# An antibody Fv against the charged helices of prefoldin subunit alpha

A helical surface rich in lysine, arginine and glutamate poses a mixed chemical problem. Its side chains end in charges that water already solvates well, yet their stems are hydrocarbon, and nonpolar residues lie among them. A binder has to reconcile pairing charges with burying carbon. The surface here belongs to prefoldin subunit alpha from a Micrarchaeota archaeon.

Target sequence: MKQEEILAHARMYSQQKQAVEKEVEKLSVSLMELRNSVKTVEELEENAGLVPIGGGAFVHADLHKEKVVIPIGSGYAKEYTPKDADKEISKRIELTENALKKMRGELGKIDEQMARLEKEYRALKKE

Starting Fv: VH: EVQLVESGGGLVQPGGSLRLSCAASGFTFSAYWMDWVRQAPGKGLEWVADVDPDDGDAIYNQRFKGRFTLSVDRSKNTLYLQMNSLRAEDTAVYYCARFSDTLFGFQYWGQGTLVTVSS VL: DIQMTQSPSSLSASVGDRVTITCKASQDVGDLLAWYQQKPGKAPKLLIYSADSLQTGVPSRFSGSGSGTDFTLTISSLQPEDFATYYCQQLDEYPFTFGQGTKVEIK

Predicted structure:
């Protein structure tokens, strides 16, 4: 492999690595939010509460723990019992954890290819 | 986490010998070339040598030809620098280093080990 | 061997100043140039690789430019923690030689 080809491949893998790292960060934030949500559902109590209405203002509300509303895509949401909401959020946690594992595997593959490019570069420069 | 830890530095008389060690962890040892870089007190950095731990293939700065030898122990993930016929000008902090994950720069360095060659 | 020459050898600047350090190679090294920061008693820290690429975790006030024989490290707004010695290194040809260093002092 010529020097220019090694350099071009290294730049390509560096860009791929940055893209995967950015996706890992997005998934990590999502996972944290999902874990907080399931904790809230598991701790839900029927109590008076405060609902934000914007501009730093709140209204008093009576919280009812019979139903939890979870978005399901395309602007729609579905009502769940707290038990079913826990199951649904926990399923989303598992899917997000699996996606993170896959992304970490991709980072490992990129690192292996970069290591091979280093060996090719050093071999080229030895001559 | 990638870690490099040098050891084996000390005081030695001119003409003497010393073996430095670099213990590596947090990465696949055989996958990366490992380098030695030195720095005399109050002076700049000088590249010394490198080795592919997979097969022991080594490249030396010609300034040290015949006096310095690299070897590896893959079972201990350890790189060695054998220094012979030491001279006062070999007095330096010796670092082991590895290329960045993005190549073309030394991202990972040990803390360094001091070699003093003096009567 | 490729000789790497840095300018200036030392400089003093105030917090907030723009600082520029140059590195000249004795032959064309393409973009295979790295910049390092070293504080007293510590190992060098990689700042810039491939002449202009910022290493992960390095503040964006650091930048590199140039190719061939003439290279520049710029600190856009000098901070107190940037007191250090800076080295360039070519990685085009063995031995991988360093510049002699530039000491940056904060007024």
């Amino acid at each position: 492999m010529k020097q220019e080809e090694i350099l071009a491949h290294a730049r390509m893998y560096s860009q791929q690595k940055q893209a995967v790292e950015k996706e890992v960060e997005k998934l990590s934030v999502s996972l944290m939010e999902l874990r907080n949500s399931v904790k809230t559902v598991e701790e839900l109590e029927e109590n008076a509460g405060l609902v934000p209405i914007g501009g730093g203002a709140f209204v008093h509300a009576d919280l009812h723990k019979e139903k939890v509303v979870i978005p399901i895509g395309s602007g729609y949401a579905k009502e769940y019992t707290p038990k079913d909401a826990d199951k649904e959020i926990s399923k989303r946690i598992e899917l997000t954890e699996n996606a993170l594992k896959k992304m970490r595997g991709e980072l490992g593959k990129i690192d292996e290819q970069m290591a091979r490019l280093e060996k090719e570069y050093r071999a080229l420069k030895k001559e | 986490e990638v870690q490099l830890v040098e050891s084996g530095g000390g005081l030695v008389q001119p003409g003497g010998s010393l073996r430095l060690s670099c213990a590596a962890s947090g990465f696949t040892f055989s996958a990366y070339w490992m380098d030695w870089v030195r720095q005399a007190p109050g002076k700049g950095l000088e590249w010394v040598a490198d080795v592919d731990p997979d097969d022991g293939d080594a490249i030396y700065n010609q300034r040290f030809k015949g006096r310095f030898t690299l070897s590896v122990d893959r079972s201990k993930n350890t790189l060695y620098l054998q220094m012979n016929s030491l001279r006062a000008e070999d007095t330096a902090v010796y670092y082991c280093a590895r290329f960045s994950d993005t190549l073309f720069g030394f991202q990972y360095w040990g803390q360094g080990t001091l070699v003093t060659v003096s009567s | 061997d490729i000789q790497m020459t840095q300018s200036p050898s030392s400089l003093s600047a105030s917090v907030g100043d723009r600082v520029t350090i140059t590195c000249k190679a004795s032959q064309d090294v393409g973009d295979l140039l790295a910049w390092y920061q070293q504080k007293p008693g510590k190992a060098p820290k990689l700042l810039i690789y491939s002449a202009d690429s910022l290493q992960t975790g390095v503040p964006s006030r650091f930048s590199g430019s140039g190719s061939g024989t003439d290279f520049t490290l710029t600190i856009s707004s000098l901070q107190p923690e940037d007191f250090a010695t800076y080295y360039c290194q070519q990685l085009d040809e063995y031995p991988f030689t360093f510049g002699q260093g530039t000491k940056v002092e904060i007024k």

All structures and changes in binding described here come from computation, and none is confirmed by measurement. HC and LC mark the binder's heavy and light chains, numbered sequentially along each chain rather than by an antibody scheme. Each mutant is made from, and compared with, the baseline, meaning the best design so far.

## 1. LC L32D + LC Y94E

After LC L32D + LC Y94E, the binder is predicted to bind far more loosely. In the starting design, LC L32 in CDR-L1 rests against target L7 and Y121, while LC Y94 in CDR-L3 hydrogen-bonds to target R122 and lies along K125. The mutant cannot be placed reliably, so its contacts are unknown. Trading two bulky side chains for carboxylates plausibly sacrifices nonpolar burial. The starting design remains the baseline.

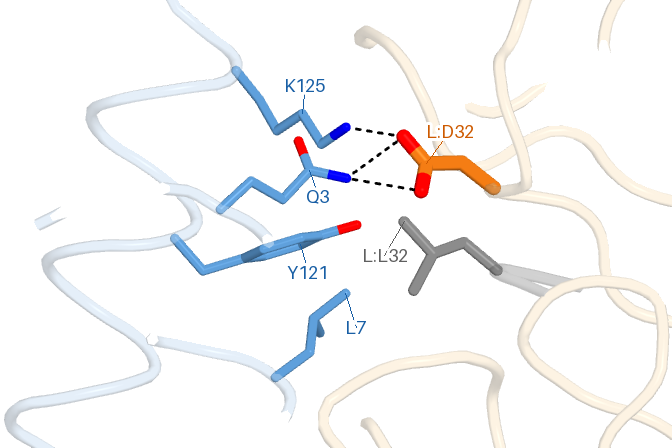
LC L32D near target Q3, L7, Y121 and K125, with the old side chain gray, the new one orange and target residues blue. Only one of the repeated predictions is pictured each time, with dashes for its possible hydrogen bonds; some don't hold up in repeat predictions, and the text doesn't count them.

## 2. HC W33I

The predicted effect of HC W33I is improved target engagement. The CDR-H1 tryptophan lies against target K119 and R122; isoleucine keeps both and adds E118. Nearby, HC D50 and D52 settle against target R122 and K119 respectively, although HC D35 loses its salt bridge to R122. A compact nonpolar side chain may fit better among these long stems and give its neighbors room. This mutant becomes the baseline.

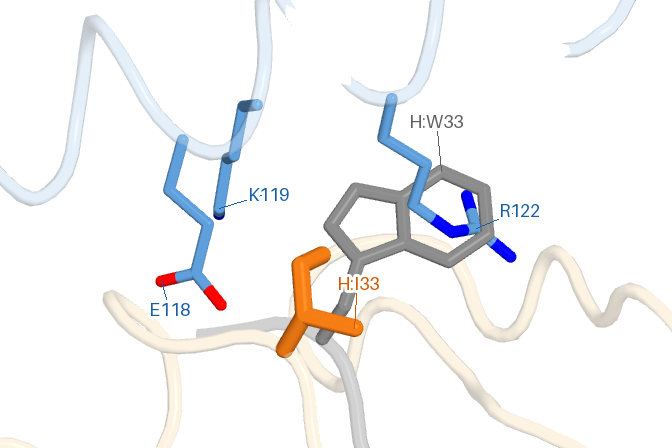
HC W33I with target E118, K119 and R122.

## 3. HC L103F + LC F96I

For HC L103F + LC F96I, predicted affinity is essentially flat. HC L103 in CDR-H3 meets target A10, L117 and E118. Phenylalanine extends this to M114 and Y121 and adds a backbone hydrogen bond to E118. However, LC I96 gives up the old ring's faint contact with target Y121, and HC I33 loses E118. Gains and losses may cancel, and the baseline stands.

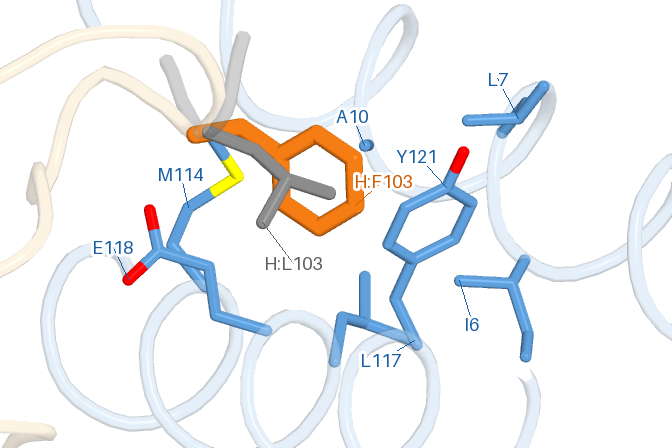
HC L103F among target A10, M114, L117, E118 and Y121.

## 4. HC S30Y + HC I33K

The prediction for HC S30Y + HC I33K is greatly reduced binding. HC Y30 makes no lasting contact where serine had a backbone hydrogen bond to target K119. HC K33 retains target E118 but leaves K119 and R122, and HC D54's new salt bridge to K119 evidently does not compensate. A positive charge beside these basic residues is a plausible liability, though the tyrosine may also contribute. Both mutations are dropped.

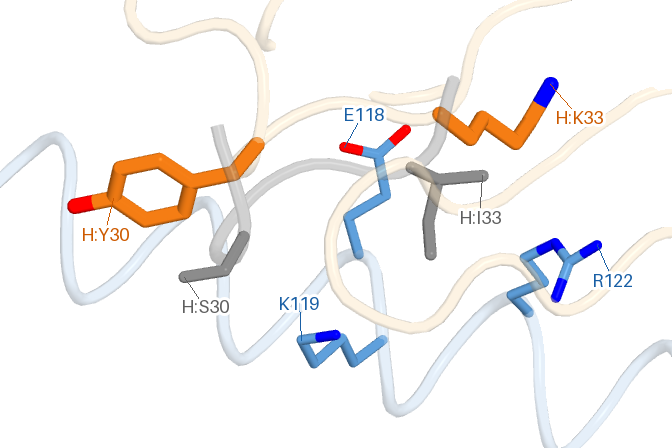
HC I33K + HC S30Y with target E118, K119 and R122.

## 5. HC D52E + HC F99W

HC D52E + HC F99W against the baseline is a predicted tie. The longer CDR-H2 acid moves its salt bridge from target K119 to R122, and HC D54 takes over K119. In CDR-H3, HC W99 keeps phenylalanine's contact with target E118 and reaches Y121. The acidic loop seems able to exchange partners at little net cost. Neither mutation is kept.

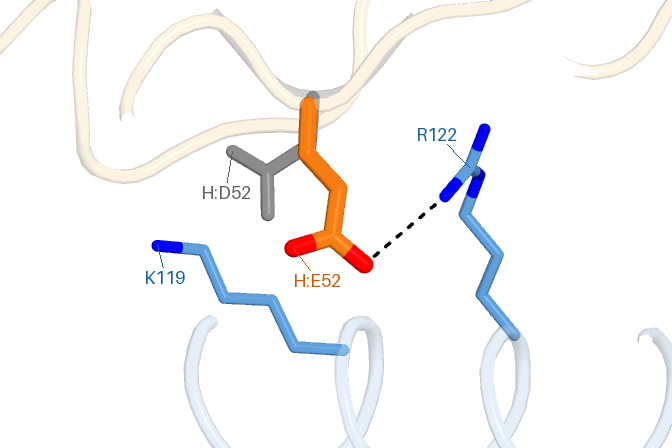
HC D52E with target K119 and R122.

## 6. HC S30G + LC Y49W

With HC S30G + LC Y49W, the binder is expected to bind about as tightly. Glycine preserves the hydrogen bond to target K119, which uses the binder's backbone. In the framework, LC Y49 hydrogen-bonds to target S14 and Q18, whereas tryptophan leans on R11 and S14; LC S50 also gains a hydrogen bond to R11. The exchange appears even, and the baseline is unchanged.

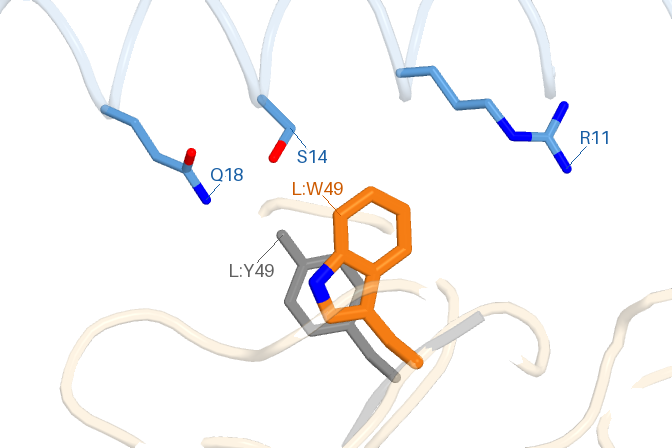
LC Y49W with target R11, S14 and Q18.

## 7. LC L32Y + LC Y94E

After LC L32Y + LC Y94E, the binder is predicted to bind more loosely. LC Y32 keeps leucine's contacts with target L7 and Y121 and adds a hydrogen bond to the backbone of Q3. LC E94 only grazes target R122 and K125, whose stems the tyrosine covered. Both mutants carrying LC Y94E fare poorly, suggesting that the ring matters more than an opposite charge, though neither isolates it. The pair is discarded.

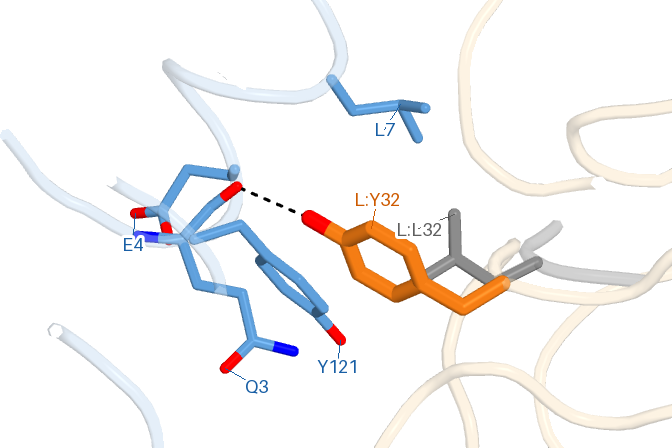
LC L32Y with target Q3, E4, L7 and Y121.

## 8. HC D57W + HC F99L

Modelled engagement falls with HC D57W + HC F99L. HC D57 in CDR-H2 forms salt bridges with target R122 and K126. Tryptophan keeps the backbone hydrogen bond to R122 but merely lies against K126, which HC I59 no longer touches. HC L99 still meets target E118. Lost polar contacts, added bulk or the leucine could each be responsible. The baseline stays.

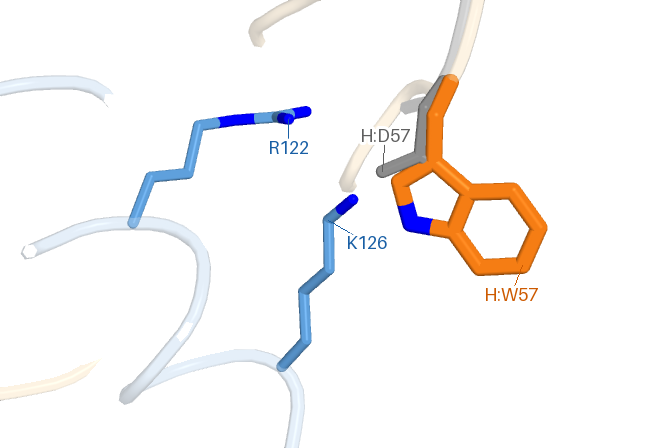
HC D57W with target R122 and K126.

## 9. HC F99L + LC S53H

For HC F99L + LC S53H, predicted affinity goes down. Leucine again touches target E118 as phenylalanine does, and the CDR-L2 histidine brushes target R11 where serine had no stable partner. These contacts do not explain the decline. HC F99L is shared with the previous mutant, which makes it a suspect without proving the case. Neither mutation is retained.

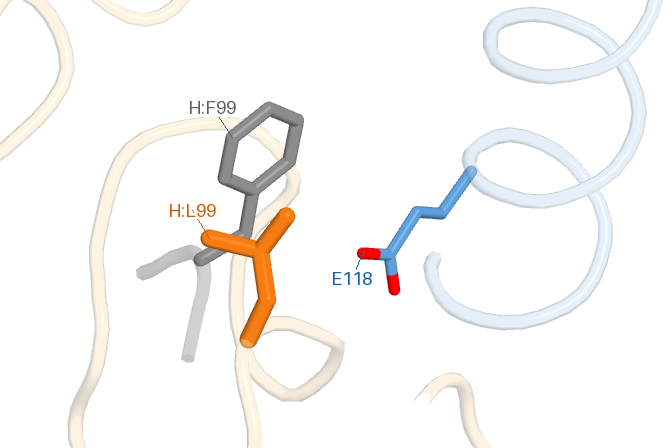
HC F99L beside target E118.

## 10. HC F99K + HC D101P

The prediction for HC F99K + HC D101P is enhanced binding. HC K99 adds a salt bridge to target E118, where phenylalanine offered only nonpolar contact. HC D101 paired with target K17 but also sat near the like charge of D111. Proline removes that conflict and rests on target S14 and M114, while HC S100 hydrogen-bonds to K17. Better charge matching and a stiffer CDR-H3 could both help, but their shares cannot be separated. The pair enters the baseline.

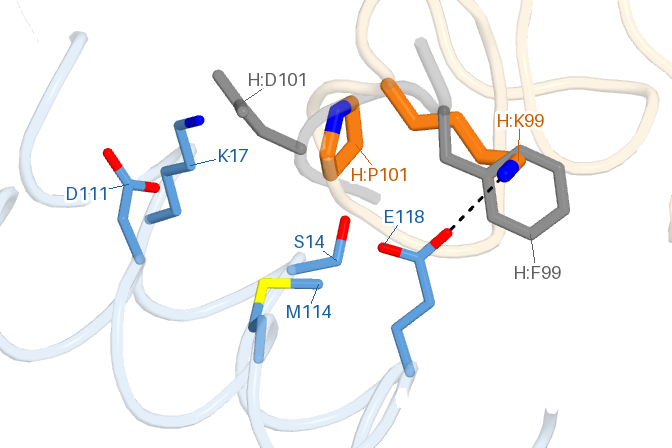
HC D101P + HC F99K with target S14, K17, D111, M114 and E118.

## 11. HC T102S + LC D92R

Comparing HC T102S + LC D92R with the baseline, the predicted advantage goes to the mutant. HC S102 stays against target M114 and E118 but loses threonine's hydrogen bond to the M114 backbone. LC R92 in CDR-L3 preserves the backbone hydrogen bonds to target Y121 and K125 and adds a salt bridge to E4. Removing an acid from this neighborhood may help, as may a subtle adjustment of CDR-H3, where HC L103 gains target L117. Both mutations are carried forward.

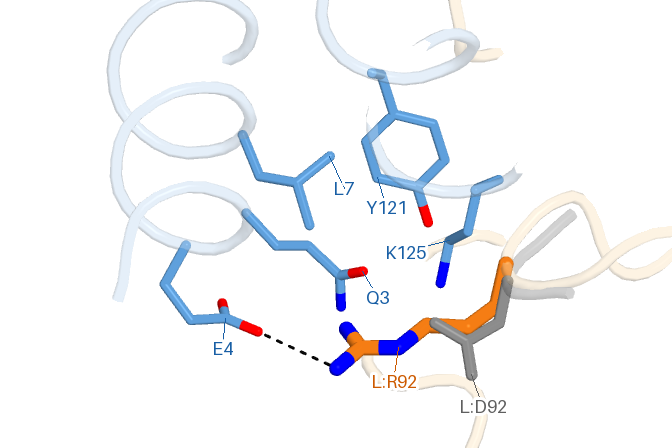
LC D92R with target Q3, E4, L7, Y121 and K125.

## 12. HC S30T + HC D50G

With HC S30T + HC D50G, the binder is expected to hold about as tightly. HC T30 maintains the backbone hydrogen bond to target K119. In CDR-H2, HC G50 replaces aspartate's salt bridge to target R122 with a backbone hydrogen bond. That ion pair appears dispensable, perhaps because HC D57 also pairs with the arginine. The baseline is retained.

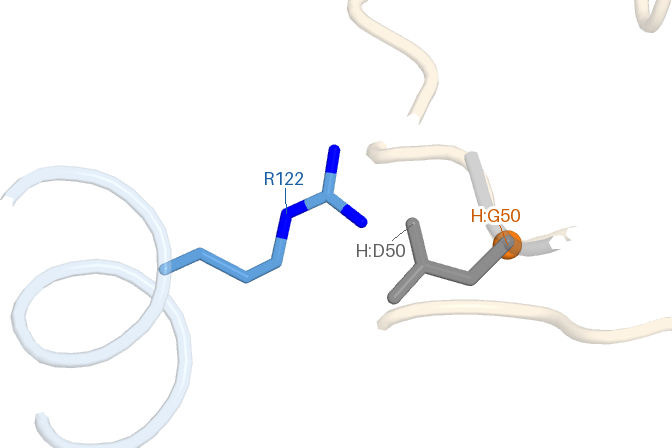
HC D50G beside target R122.

## 13. HC Y32D + HC I33D

After HC Y32D + HC I33D, the computed binding is looser. In CDR-H1, HC Y32 covered target D111 and A115, and HC I33 spanned target E118, K119 and R122. Both aspartates now lie near the negative charge of E118. HC D33 does form a salt bridge to target R122, but repulsion and lost nonpolar contact probably outweigh it. Both mutations are dropped.

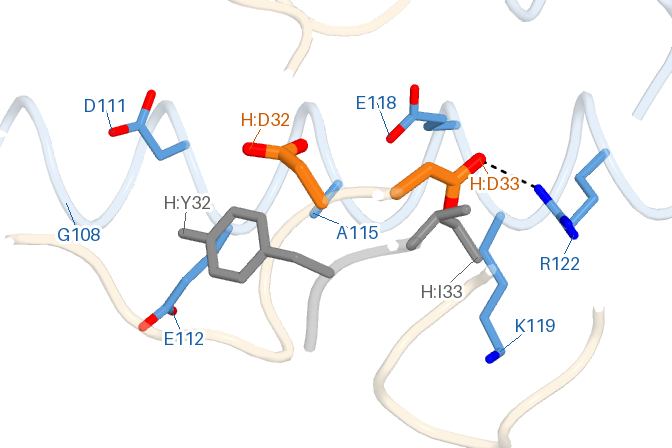
HC I33D + HC Y32D with target D111, A115, E118, K119 and R122.

## 14. HC D50S + HC I59V

The predicted effect of HC D50S + HC I59V on engagement is negligible. HC S50 substitutes hydrogen bonds for the salt bridge to target R122, again suggesting that the charge is optional. Also in CDR-H2, HC V59 touches target R122 and K126 just as isoleucine does, despite being one carbon smaller. The baseline stands.

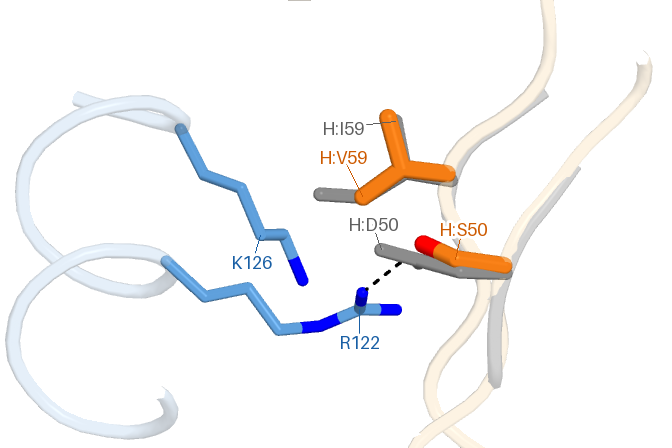
HC I59V + HC D50S with target R122 and K126.

## 15. HC S30D + HC D57T

For HC S30D + HC D57T, predicted affinity is about level. HC D30 makes the same backbone hydrogen bond to target K119. HC T57 hydrogen-bonds to target R122 and K126 in place of aspartate's salt bridges. A small neutral polar group seems sufficient here, a role the earlier tryptophan did not fill. Neither mutation is adopted.

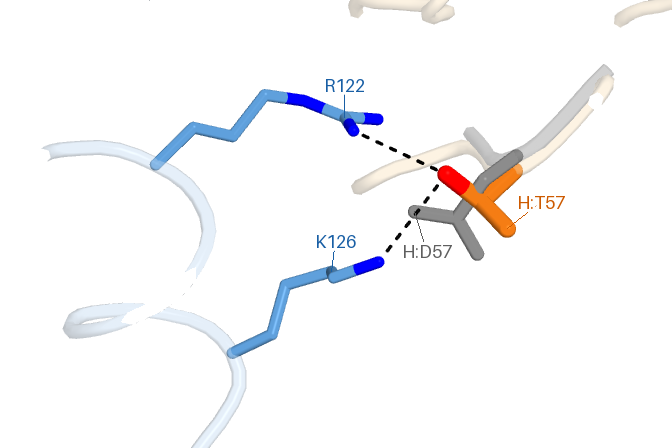
HC D57T with target R122 and K126.

## 16. HC D52Y + HC F104R

The prediction for HC D52Y + HC F104R is reduced binding. HC Y52 touches target K119 but cannot form a salt bridge. HC F104 in CDR-H3 nestles among target A10, R11, S14 and M114. Arginine leaves A10 and R11 and pairs with E21, close to the like charge of K17. The new ion pair probably fails to repay the combined losses. The baseline stays.

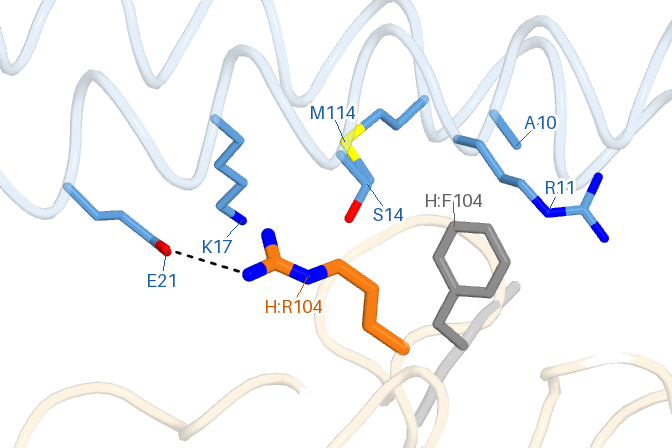
HC F104R with target A10, R11, S14, K17, E21 and M114.

## 17. LC R92Y

LC R92Y against the baseline is a predicted tie. Tyrosine keeps the backbone hydrogen bonds to target Y121 and K125, while the salt bridge to E4 disappears, as does the one between LC E93 and target K125. The E4 pairing therefore seems inessential, and the gain in mutant 11 may owe more to losing the aspartate or to HC T102S. Arginine is retained.

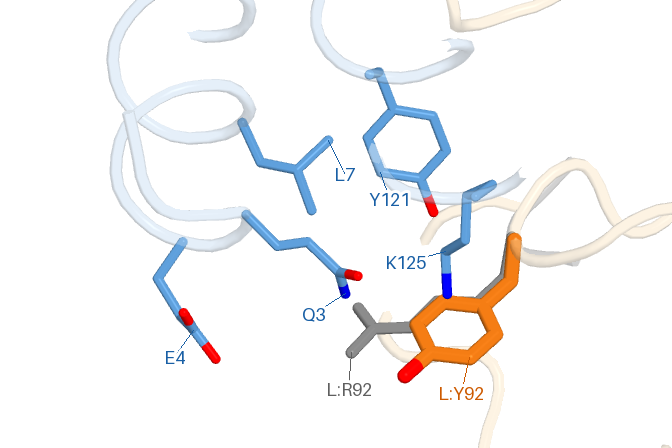
LC R92Y with target Q3, E4, L7, Y121 and K125.

## The resulting design

The best design is mutant 11, which carries HC W33I + HC F99K + HC D101P + HC T102S + LC D92R. It is predicted to bind far better than the starting Fv, with a confidently modelled interface.

Final Fv: VH: EVQLVESGGGLVQPGGSLRLSCAASGFTFSAYIMDWVRQAPGKGLEWVADVDPDDGDAIYNQRFKGRFTLSVDRSKNTLYLQMNSLRAEDTAVYYCARKSPSLFGFQYWGQGTLVTVSS VL: DIQMTQSPSSLSASVGDRVTITCKASQDVGDLLAWYQQKPGKAPKLLIYSADSLQTGVPSRFSGSGSGTDFTLTISSLQPEDFATYYCQQLREYPFTFGQGTKVEIK

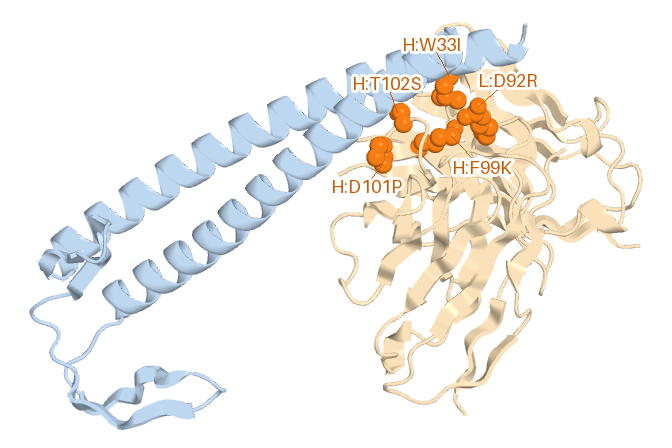
The whole final complex, with the target pale blue, the binder pale orange and side chains that differ from the start as orange spheres.

## What this target wants from a binder

The predictions favor nonpolar contact at the heart of the site. The best isolated evidence is for isoleucine at HC 33, across the stems of target E118, K119 and R122. Evidence from paired mutations supports keeping bulky residues at HC 103 and 104 over target L117, Y121, A10 and M114, leucine at LC 32 against target L7, and tyrosine at LC 94 along target K125.

Charges are favored where they suit all their neighbors. Lysine at HC 99, facing target E118, does well together with proline at HC 101, which removes an acid near target D111. An acid at HC 52 is worth keeping near target K119 and R122, while HC 50 and 57 accept small neutral residues. HC 30 and LC 92 bond through their backbones and tolerate several side chains, though tyrosine at HC 30 is suspect.

The predictions discourage either charge at HC 33, acids at HC 32, LC 32 and LC 94, tryptophan at HC 57, leucine at HC 99 and arginine at HC 104, with the caution that each appears only alongside another mutation. On this surface, a new salt bridge is not expected to pay if it costs nonpolar contact or brings like charges together.